# Design review: a nanobody against an M15B peptidase domain

The target was a peptidase M15B domain-containing protein from a Gammaproteobacteria bacterium, possibly just one domain of it.

Target sequence: MSKERVFRSVAESNVIVELHQKLGIPADYAARTGLVQQRTPDDLVDIGVDVFDRPQRLRMEAATAWAGLVEAASLDGVTVQLVSAYRSFEYQVDLIQRKVEAGESIREILTRIAAPGYSEHQGGCAVDVTSPGSDSLTELFEETQAFRWLVASAVDHQFVLSYPRSNPYGVVFEPWHWCYQPIE

Starting nanobody, 123 residues: QVQLVESGGGLVQAGGSLRLSCAASGRTSDTLAIGWFRQAPGKERESVAAIELKRGRTHYADSVKGRFTISRDNSKNTVYLQMNSLKPEDTAVYYCAADTQGGGLNPHWYDYWGQGTQVTVSS

Predicted starting complex, target first:
């Protein structure tokens, strides 16, 4: 690891620790959950609009893989739709802060929303998905043809289901959340 | 910063109707949907209905389908819940909420909440 990368990593970690303390996030969050600290990418590209007509972005490699996944699904008669993709560190801070202000406990929030710095969406490789006729961000997505297709096929495009039932991360089951795994 | 103010609650006999209003103000550009939720004493908060602000798609809990209608008036930045054929089990505090994440009817994805308006349905 270059000196520049190590130095940047330490500086980002200090900001994260201070914000976690301010939000009431336990100091041992990363160790307890096993979630990986995410780096904000420098190669974000546009991937079109989501089902709410918002422009969305992914890292270049993930964007290429995502396009291939959507095309492969379409050839099999399956429509996979985008709900969200890249979400900034600042977006995550603001989101959690709003939920705390609305009276939710930080412990409950963290079962559904990764702490700032630990969301795979910040890394630019994760998508939340849906399909026609399905509501977004619901466990009922598991019952769709699209979910069955993803279970069988997403790995061929380097996308994996990050939060299956009984995952070790303390995150609820999220059948909509798929993350590109770079080939090294 | 989204502010939500509910109105229109009250006492009504079973079989009657009420119309709830939710006035949204502040920075609403990131809001994807407005939803209605309710909570009876001693019970968990439950979903009632939601409307997507761009496309107008509506979502309803099974317990209210066919009786309740969610709608909006873009000129007044207001979302309505028309409640017909009311039953005693509809008695609750009704909350308006704003969703910036795209979670449909799941209250865990709603970020801004109003203070609530009481609906009481007598038998």
């Amino acid at each position: 690891m270059s000196k520049e990368r190590v130095f940047r990593s330490v500086a980002e970690s200090n900001v994260i620790v201070e914000l976690h303390q301010k939000l009431g996030i336990p100091a041992d969050y990363a160790a307890r959950t096993g979630l990986v600290q995410q780096r904000t990418p420098d190669d974000l590209v546009d991937i079109g609009v989501d089902v709410f007509d918002r422009p969305q972005r992914l890292r270049m490699e993930a964007a290429t893989a995502w396009a291939g996944l959507v095309e492969a699904a379409s050839l099999d008669g399956v429509t996979v739709q985008l709900v969200s993709a890249y979400r900034s560190f600042e977006y995550q801070v603001d989101l959690i802060q709003r939920k705390v202000e609305a009276g939710e406990s930080i412990r409950e929030i963290l079962t559904r929303i990764a702490a700032p710095g630990y969301s795979e969406h910040q890394g630019g490789c994760a998508v939340d998905v849906t399909s026609p006729g399905s509501d977004s961000l619901t466990e009922l997505f598991e019952e769709t043809q699209a979910f069955r297709w993803l279970v069988a096929s997403a790995v061929d495009h380097q996308f994996v289901l990050s939060y299956p039932r009984s995952n070790p991360y303390g995150v609820v089951f999220e059948p909509w959340h798929w993350c590109y795994q770079p080939i090294e | 910063q989204v502010q939500l103010v509910e109105s229109g609650g009250g006492l009504v006999q079973a079989g009657g109707s009420l119309r709830l209003s939710c006035a949204a103000s502040g920075r609403t550009s990131d809001t994807l949907a407005i939803g209605w939720f309710r909570q009876a004493p001693g019970k968990e908060r439950e979903s009632v209905a939601a409307i997507e602000l761009k496309r107008g798609r509506t979502h309803y809990a099974d317990s209210v389908k066919g009786r309740f209608t969610i709608s909006r008036d873009n000129s007044k930045n207001t979302v309505y819940l028309q409640m017909n054929s009311l039953k005693p089990e509809d008695t609750a505090v009704y909350y308006c909420a704003a969703d910036t994440q795209g979670g449909g009817l799941n209250p865990h994805w709603y970020d801004y909440w109003g203070q609530g308006t009481q609906v009481t349905v007598s038998s």

The site on the target comprised helix residues Y91, L95, R98, K99, E101, A102 and R112, strand residues D53 and R54, and loop residues V51, F52, D135, S136 and L137. Numbering is sequential along each chain and follows no antibody scheme.

All structures and binding changes here were computed, not measured. Each mutant was built from the best design so far and compared with it, and only improvements were carried forward.

## E52S/R55W/D111E

In CDR2, E52 rested against target F52 and R55 formed a salt bridge with target D53. In CDR3, D111 paired with target R98 and K99.

The predicted effect was a far looser hold, with no reliable bound arrangement. Tryptophan could not replace the charge pairing with D53, a plausible cost, though the other replacements may have contributed.

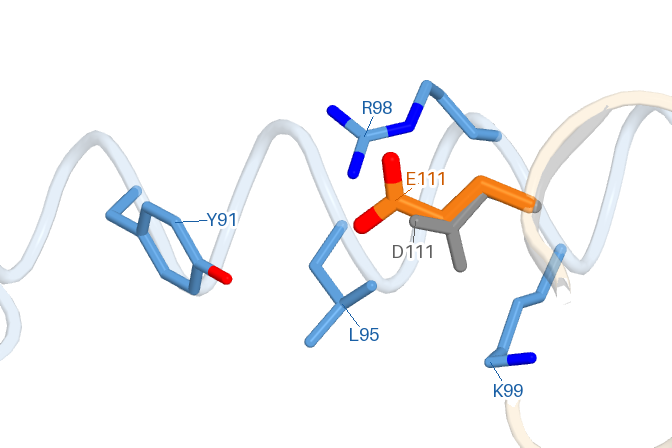
D111E overlaid on the earlier pose near target L95, R98 and K99, with the old side chain gray, the new one orange and target residues blue. These views use one predicted model apiece and draw its polar contacts as dashes; the description keeps to bonds found in a majority of the models.

## Q101N/Y110E

Both positions lay in CDR3, where Q101 leaned on target L95 and the backbone of Y110 hydrogen-bonded to target K99.

With these replacements, predicted binding weakened sharply and the binder's placement became uncertain. The shorter asparagine may have fallen short of L95, or the tyrosine ring may have supported the loop.

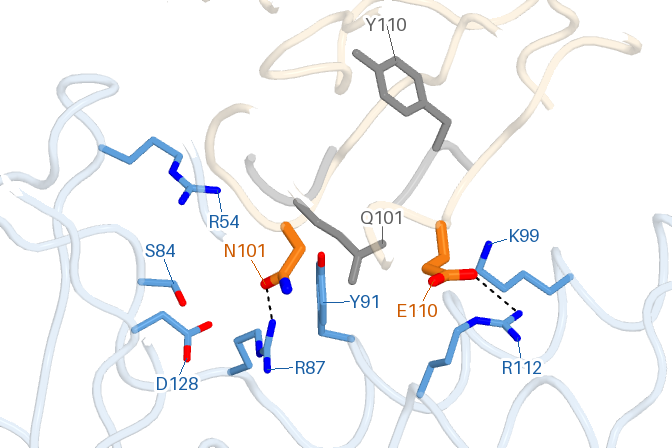
Q101N/Y110E with target residues including R87, Y91, K99 and R112.

## K54I/Y110T

K54 in CDR2 lay against target D53, and Y110 made its backbone bond to target K99.

When both were replaced, contact was expected to weaken greatly, and no dependable complex emerged. Isoleucine removed a positive charge beside an aspartate, while β-branched threonine may have disturbed the CDR3 backbone.

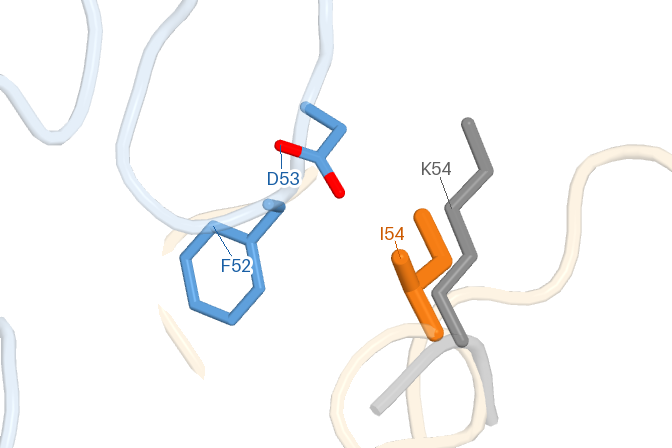
K54I overlaid on the earlier pose beside target F52 and D53.

## L32F/K54Y/G103P

L32 in CDR1 nestled against target F52 and R54, K54 met target D53, and G103 in CDR3 grazed target S136 and L137.

This combination yielded a far looser predicted binder, without a convincing fit. Larger rings may have crowded the patch around target F52, and proline may have forbidden a turn that glycine allowed.

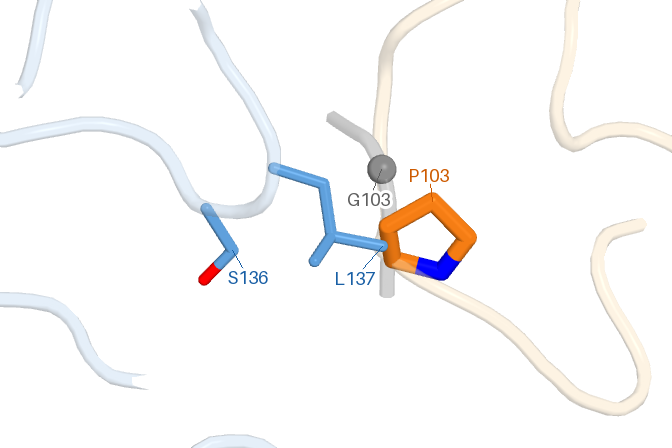
G103P overlaid on the earlier pose beside target S136 and L137.

## G102Y/G103R

These CDR3 glycines brushed target S136 and L137, and G102 also approached target F52.

The modelled effect was a much looser hold, with the binding position unresolved. Although the glycines touched little, they may have supplied flexibility or sat where large side chains had no room.

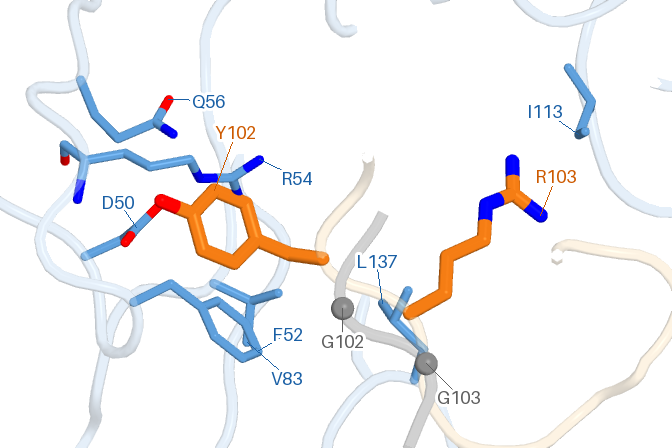
G102Y/G103R overlaid on the earlier pose among target residues including F52, R54, V83 and L137.

## L32N/G103R/Y110R

L32 covered target F52 and R54, G103 skimmed target S136 and L137, and Y110 bonded through its backbone to target K99.

With this set, computed binding fell steeply and no credible arrangement was found. Asparagine gave up a hydrophobic contact, and the added arginines may have been unwelcome at a site already rich in basic residues.

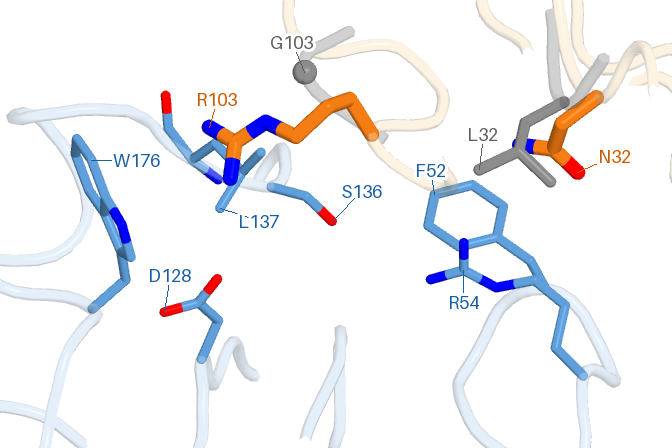
G103R/L32N overlaid on the earlier pose near target F52, R54, S136 and L137.

## K54V/H59N/Y112W

In CDR2, K54 touched target D53 and H59 hydrogen-bonded to target D135. Y112 in CDR3 lay against target R98 and hydrogen-bonded to it.

When these replacements were applied, contact was predicted to weaken. V54 and W112 still touched the same partners, but the bond to R98 disappeared and N59 scarcely reached D135. The lost polar contacts probably outweighed a new hydrogen bond from binder R57 to the backbone of target S134.

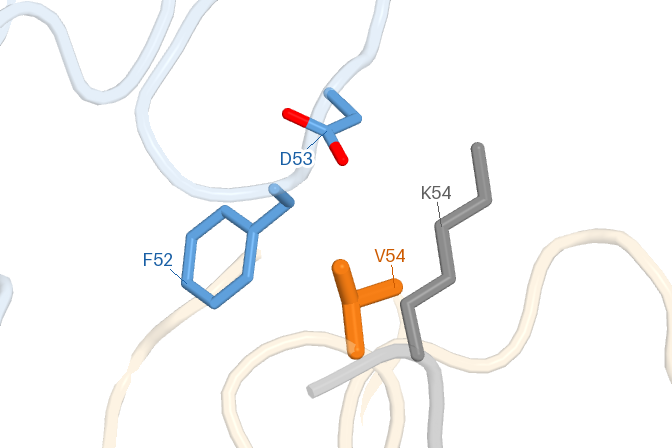
K54V beside target F52 and D53.

## T100S/Q101E

T100 in CDR3 hydrogen-bonded to target R98, and neighbouring Q101 rested on target L95.

The pair yielded a predicted binder about equivalent to the starting design and was not kept. S100 preserved the hydrogen bond. E101 stayed on L95, added packing and a hydrogen bond with target Y91, and formed a salt bridge with R98. Binder R57 and W109 also gained contacts. The cost of partly burying a charge may have offset these gains.

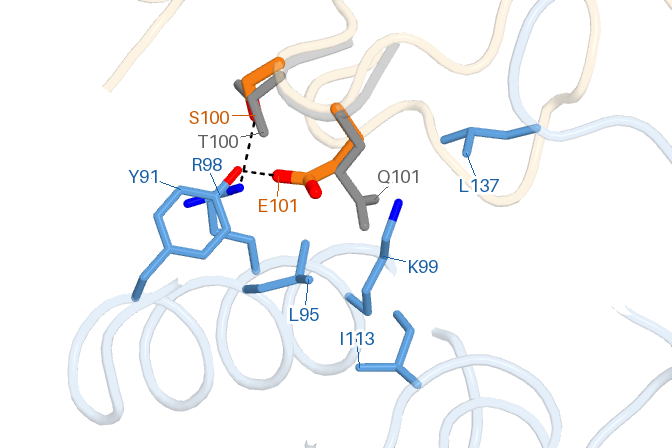
Q101E/T100S with target residues including Y91, L95, R98 and K99.

## G103W/H108D

G103 lightly touched target S136 and L137. H108, also in CDR3, lay against target R112 and hydrogen-bonded to it, while its backbone bonded to target K99.

The predicted hold was far looser, and no trustworthy complex formed. Aspartate might have complemented R112 in charge, but it lacked histidine's flat ring, and tryptophan again put bulk at position 103.

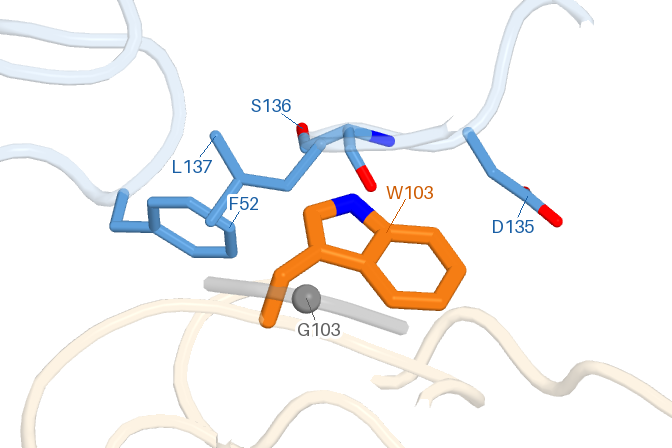
G103W overlaid on the earlier pose near target F52, D135, S136 and L137.

## T100S/G104N

T100 hydrogen-bonded to target R98, while G104 in CDR3 only skirted target S136.

With these replacements, predicted binding held about steady, so the starting design stayed. Serine again kept the bond, N104 grazed target F52 and S136, and binder W109 gained contact with target I113. Position 104 apparently had room for a modest side chain.

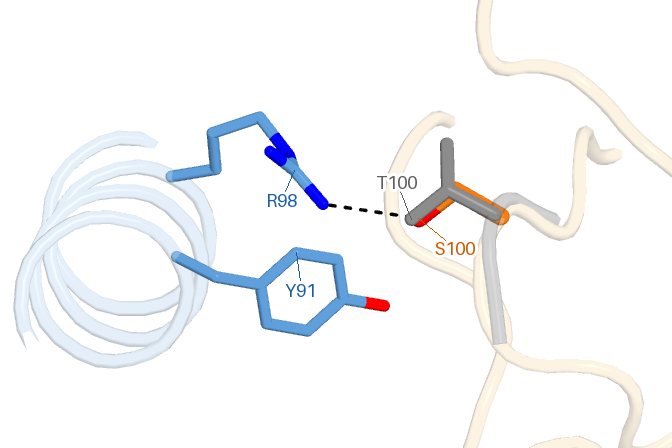
T100S beside target Y91 and R98.

## G102R/D111P

G102 sat lightly against target F52, S136 and L137, and D111 formed salt bridges with target R98 and K99.

When both were changed, contact was expected to weaken severely, and the binder found no consistent position. Proline removed the acid facing the target's basic helix, and arginine may have overfilled the glycine's space.

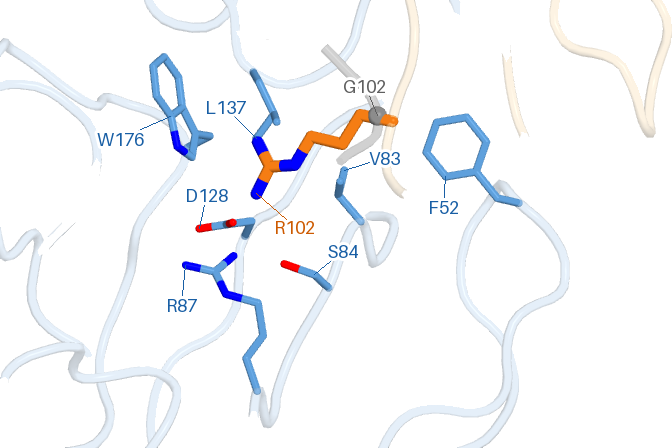
G102R overlaid on the earlier pose among target residues including F52, R87, D128 and L137.

## K54I/T100G/Q101Y

K54 lay on target D53, T100 hydrogen-bonded to target R98, and Q101 touched target L95.

These replacements yielded a much looser modelled binder whose placement was unreliable. Glycine left no side chain for R98, tyrosine may have been too large beside L95, and the charge near D53 was gone again.

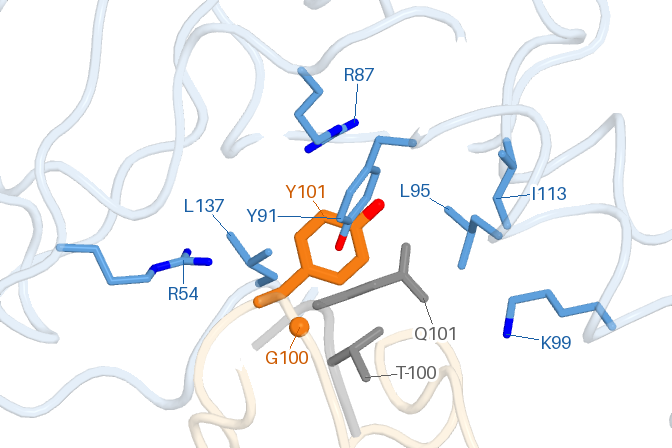
Q101Y/T100G with target residues including Y91, L95, K99 and L137.

## P107I/W109A

In CDR3, P107 had no lasting target contact. W109 pressed against target R112, L137 and W176 and hydrogen-bonded to the L137 backbone.

The predicted effect was a tighter hold, and this mutant became the best design so far. I107 made no regular contact, A109 only brushed target K99, and binder Y110 lost its bond to that residue. However, the backbone of binder G102 now bonded to target S136, and binder N106 to the backbone of target L137. Removing the large ring, the rigid proline or both may have let CDR3 settle against this target loop.

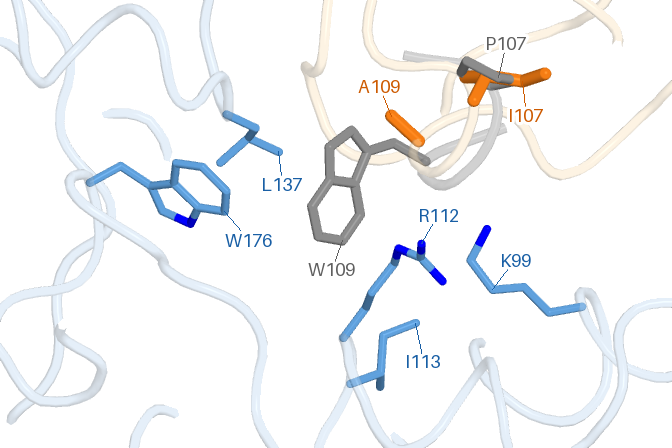
W109A/P107I with target K99, R112, I113, L137 and W176.

## I34M/D99S

Neither I34 in CDR1 nor D99 in CDR3 consistently touched the target.

With this pair, predicted binding improved, and both replacements were carried forward. The new side chains also stayed off the target. Binder R55 gained packing and a hydrogen bond at the backbone of target V51, and the backbone of binder L105 bonded to target D135. Binder G102 lost its bond to target S136, and binder D111 its salt bridge with target K99. The benefit was probably indirect, through the shape of the loops.

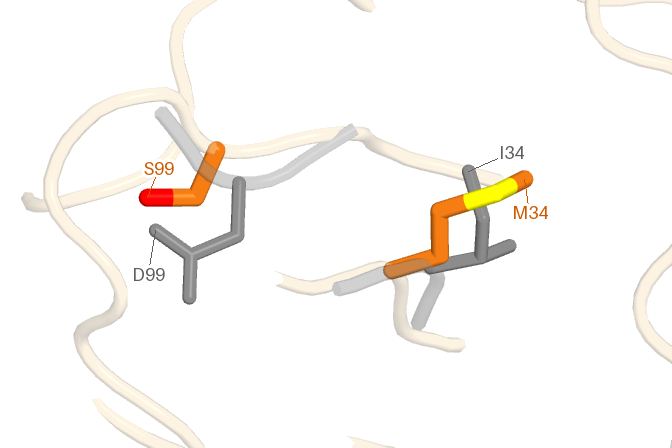
I34M/D99S, with no target residue close enough to be drawn.

## E52D/R55A/Y112F

E52 touched target F52, R55 lay on target V51 and bonded to its backbone, and Y112 rested on target R98.

When this set was applied, contact was predicted to weaken greatly. D52 and F112 kept their packing, but A55 hardly reached V51, and binder R57 lost a hydrogen bond to the backbone of target S134. Shortening residue 55 was the likeliest cause, though it was not tested alone.

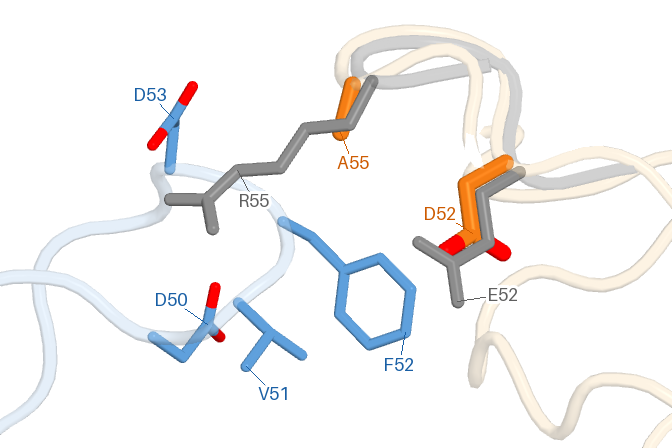
R55A/E52D beside target D50, V51, F52 and D53.

## K54V/Q101D/N106S

K54 touched target D53, Q101 touched target L95, and N106 bonded to the backbone of target L137.

The three replacements yielded a far looser predicted binder with no secure placement. Each shortened a contacting side chain. Since glutamate had been tolerated at 101, any harm from aspartate probably reflected reach more than charge.

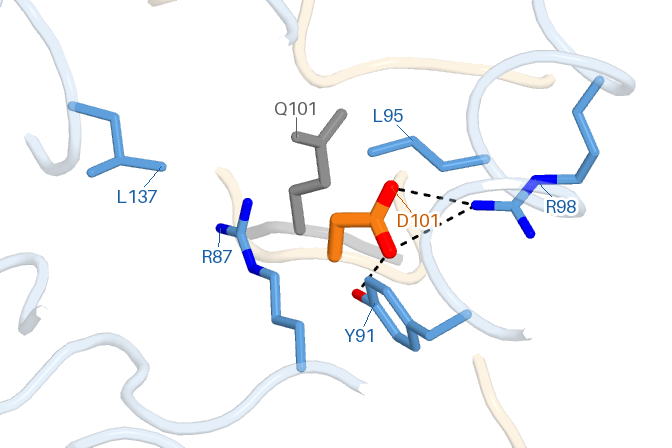
Q101D with target R87, Y91, L95, R98 and L137.

## R55L/N106R

R55 hydrogen-bonded to the backbone of target V51, and N106 to that of target L137.

The computed hold was much looser, and the complex was poorly defined. Leucine's side chain could donate no hydrogen bond, and arginine may have been too long for the asparagine's place.

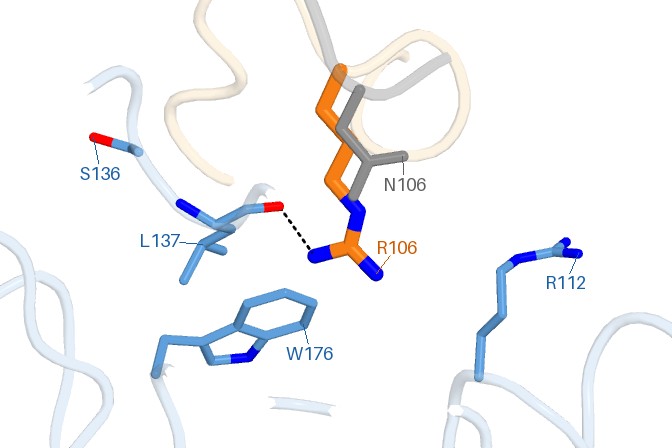
N106R with target R112, S136, L137 and W176.

## R55K/R57I/T100L

In CDR2, R55 lay on target V51 and bonded to its backbone, while R57 bonded to the backbone of target S134. T100 hydrogen-bonded to target R98.

With these replacements, predicted binding improved, and the mutant was kept. K55 retained the V51 bond and formed a salt bridge with target D53, I57 had no persistent contact, and L100 exchanged the hydrogen bond for packing against R98. Lysine may have suited the spacing between V51 and D53, and leucine the arginine's hydrocarbon stem, but neither effect was isolated.

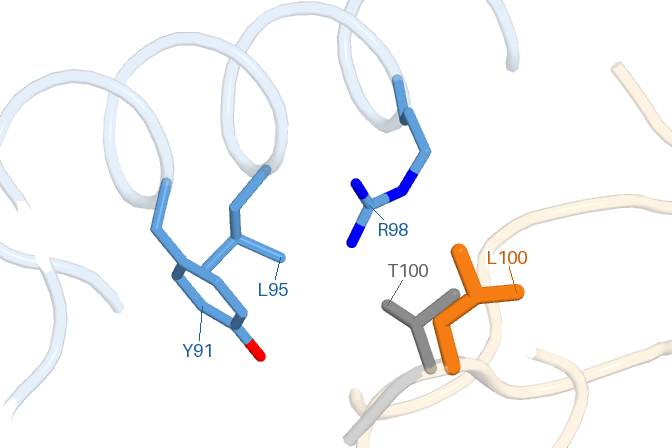
T100L beside target Y91, L95 and R98.

## The final design

The best design overall carried I34M/R55K/R57I/D99S/T100L/P107I/W109A. It was predicted to bind far better than the starting nanobody, with a confidently modelled interface.

Final sequence: QVQLVESGGGLVQAGGSLRLSCAASGRTSDTLAMGWFRQAPGKERESVAAIELKKGITHYADSVKGRFTISRDNSKNTVYLQMNSLKPEDTAVYYCAASLQGGGLNIHAYDYWGQGTQVTVSS

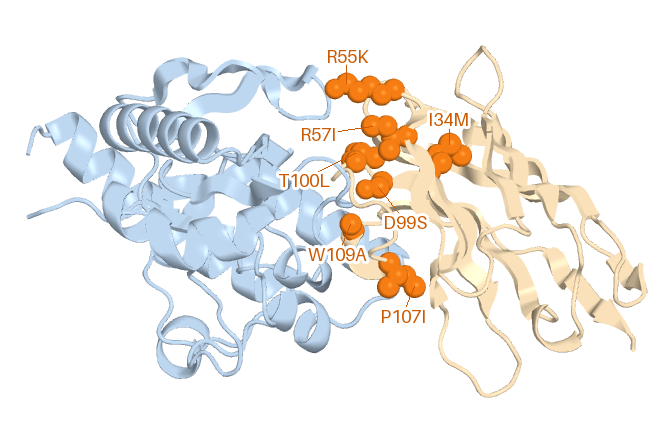
The whole final complex, with the target pale blue, the binder pale orange and side chains that differ from the start as orange spheres.

## What the target wants from a binder

At target V51 to R54, the predictions favored hydrophobic L32 against F52 and R54, and long basic side chains at binder 54 and 55, both of which finally paired with D53. Binder E52 also packed on F52, though it sat near the like charge of target D135.

On the helical side, they favored surrounding target R98 with an acid at binder 111 and packing from L100 and Y112. Glutamine or glutamate at 101 suited target L95, and H108 suited target R112. The backbones of binder H108 and Y110 held target K99.

At the target's D135 to L137 loop, they favored a close-lying CDR3, with the backbones of G104 and L105 bonded to D135 and N106 bonded to the L137 backbone. Binder H59 also rested on D135. The large W109 proved dispensable, at least alongside P107I.

The predictions argued against bulk at glycines 102 and 103, proline at 103, uncharged residues at 54 or 55, shorter or aromatic residues at 101, and replacing L32, N106, Y110 or D111. Every mutant combined replacements, so these cautions remain inferences about individual positions.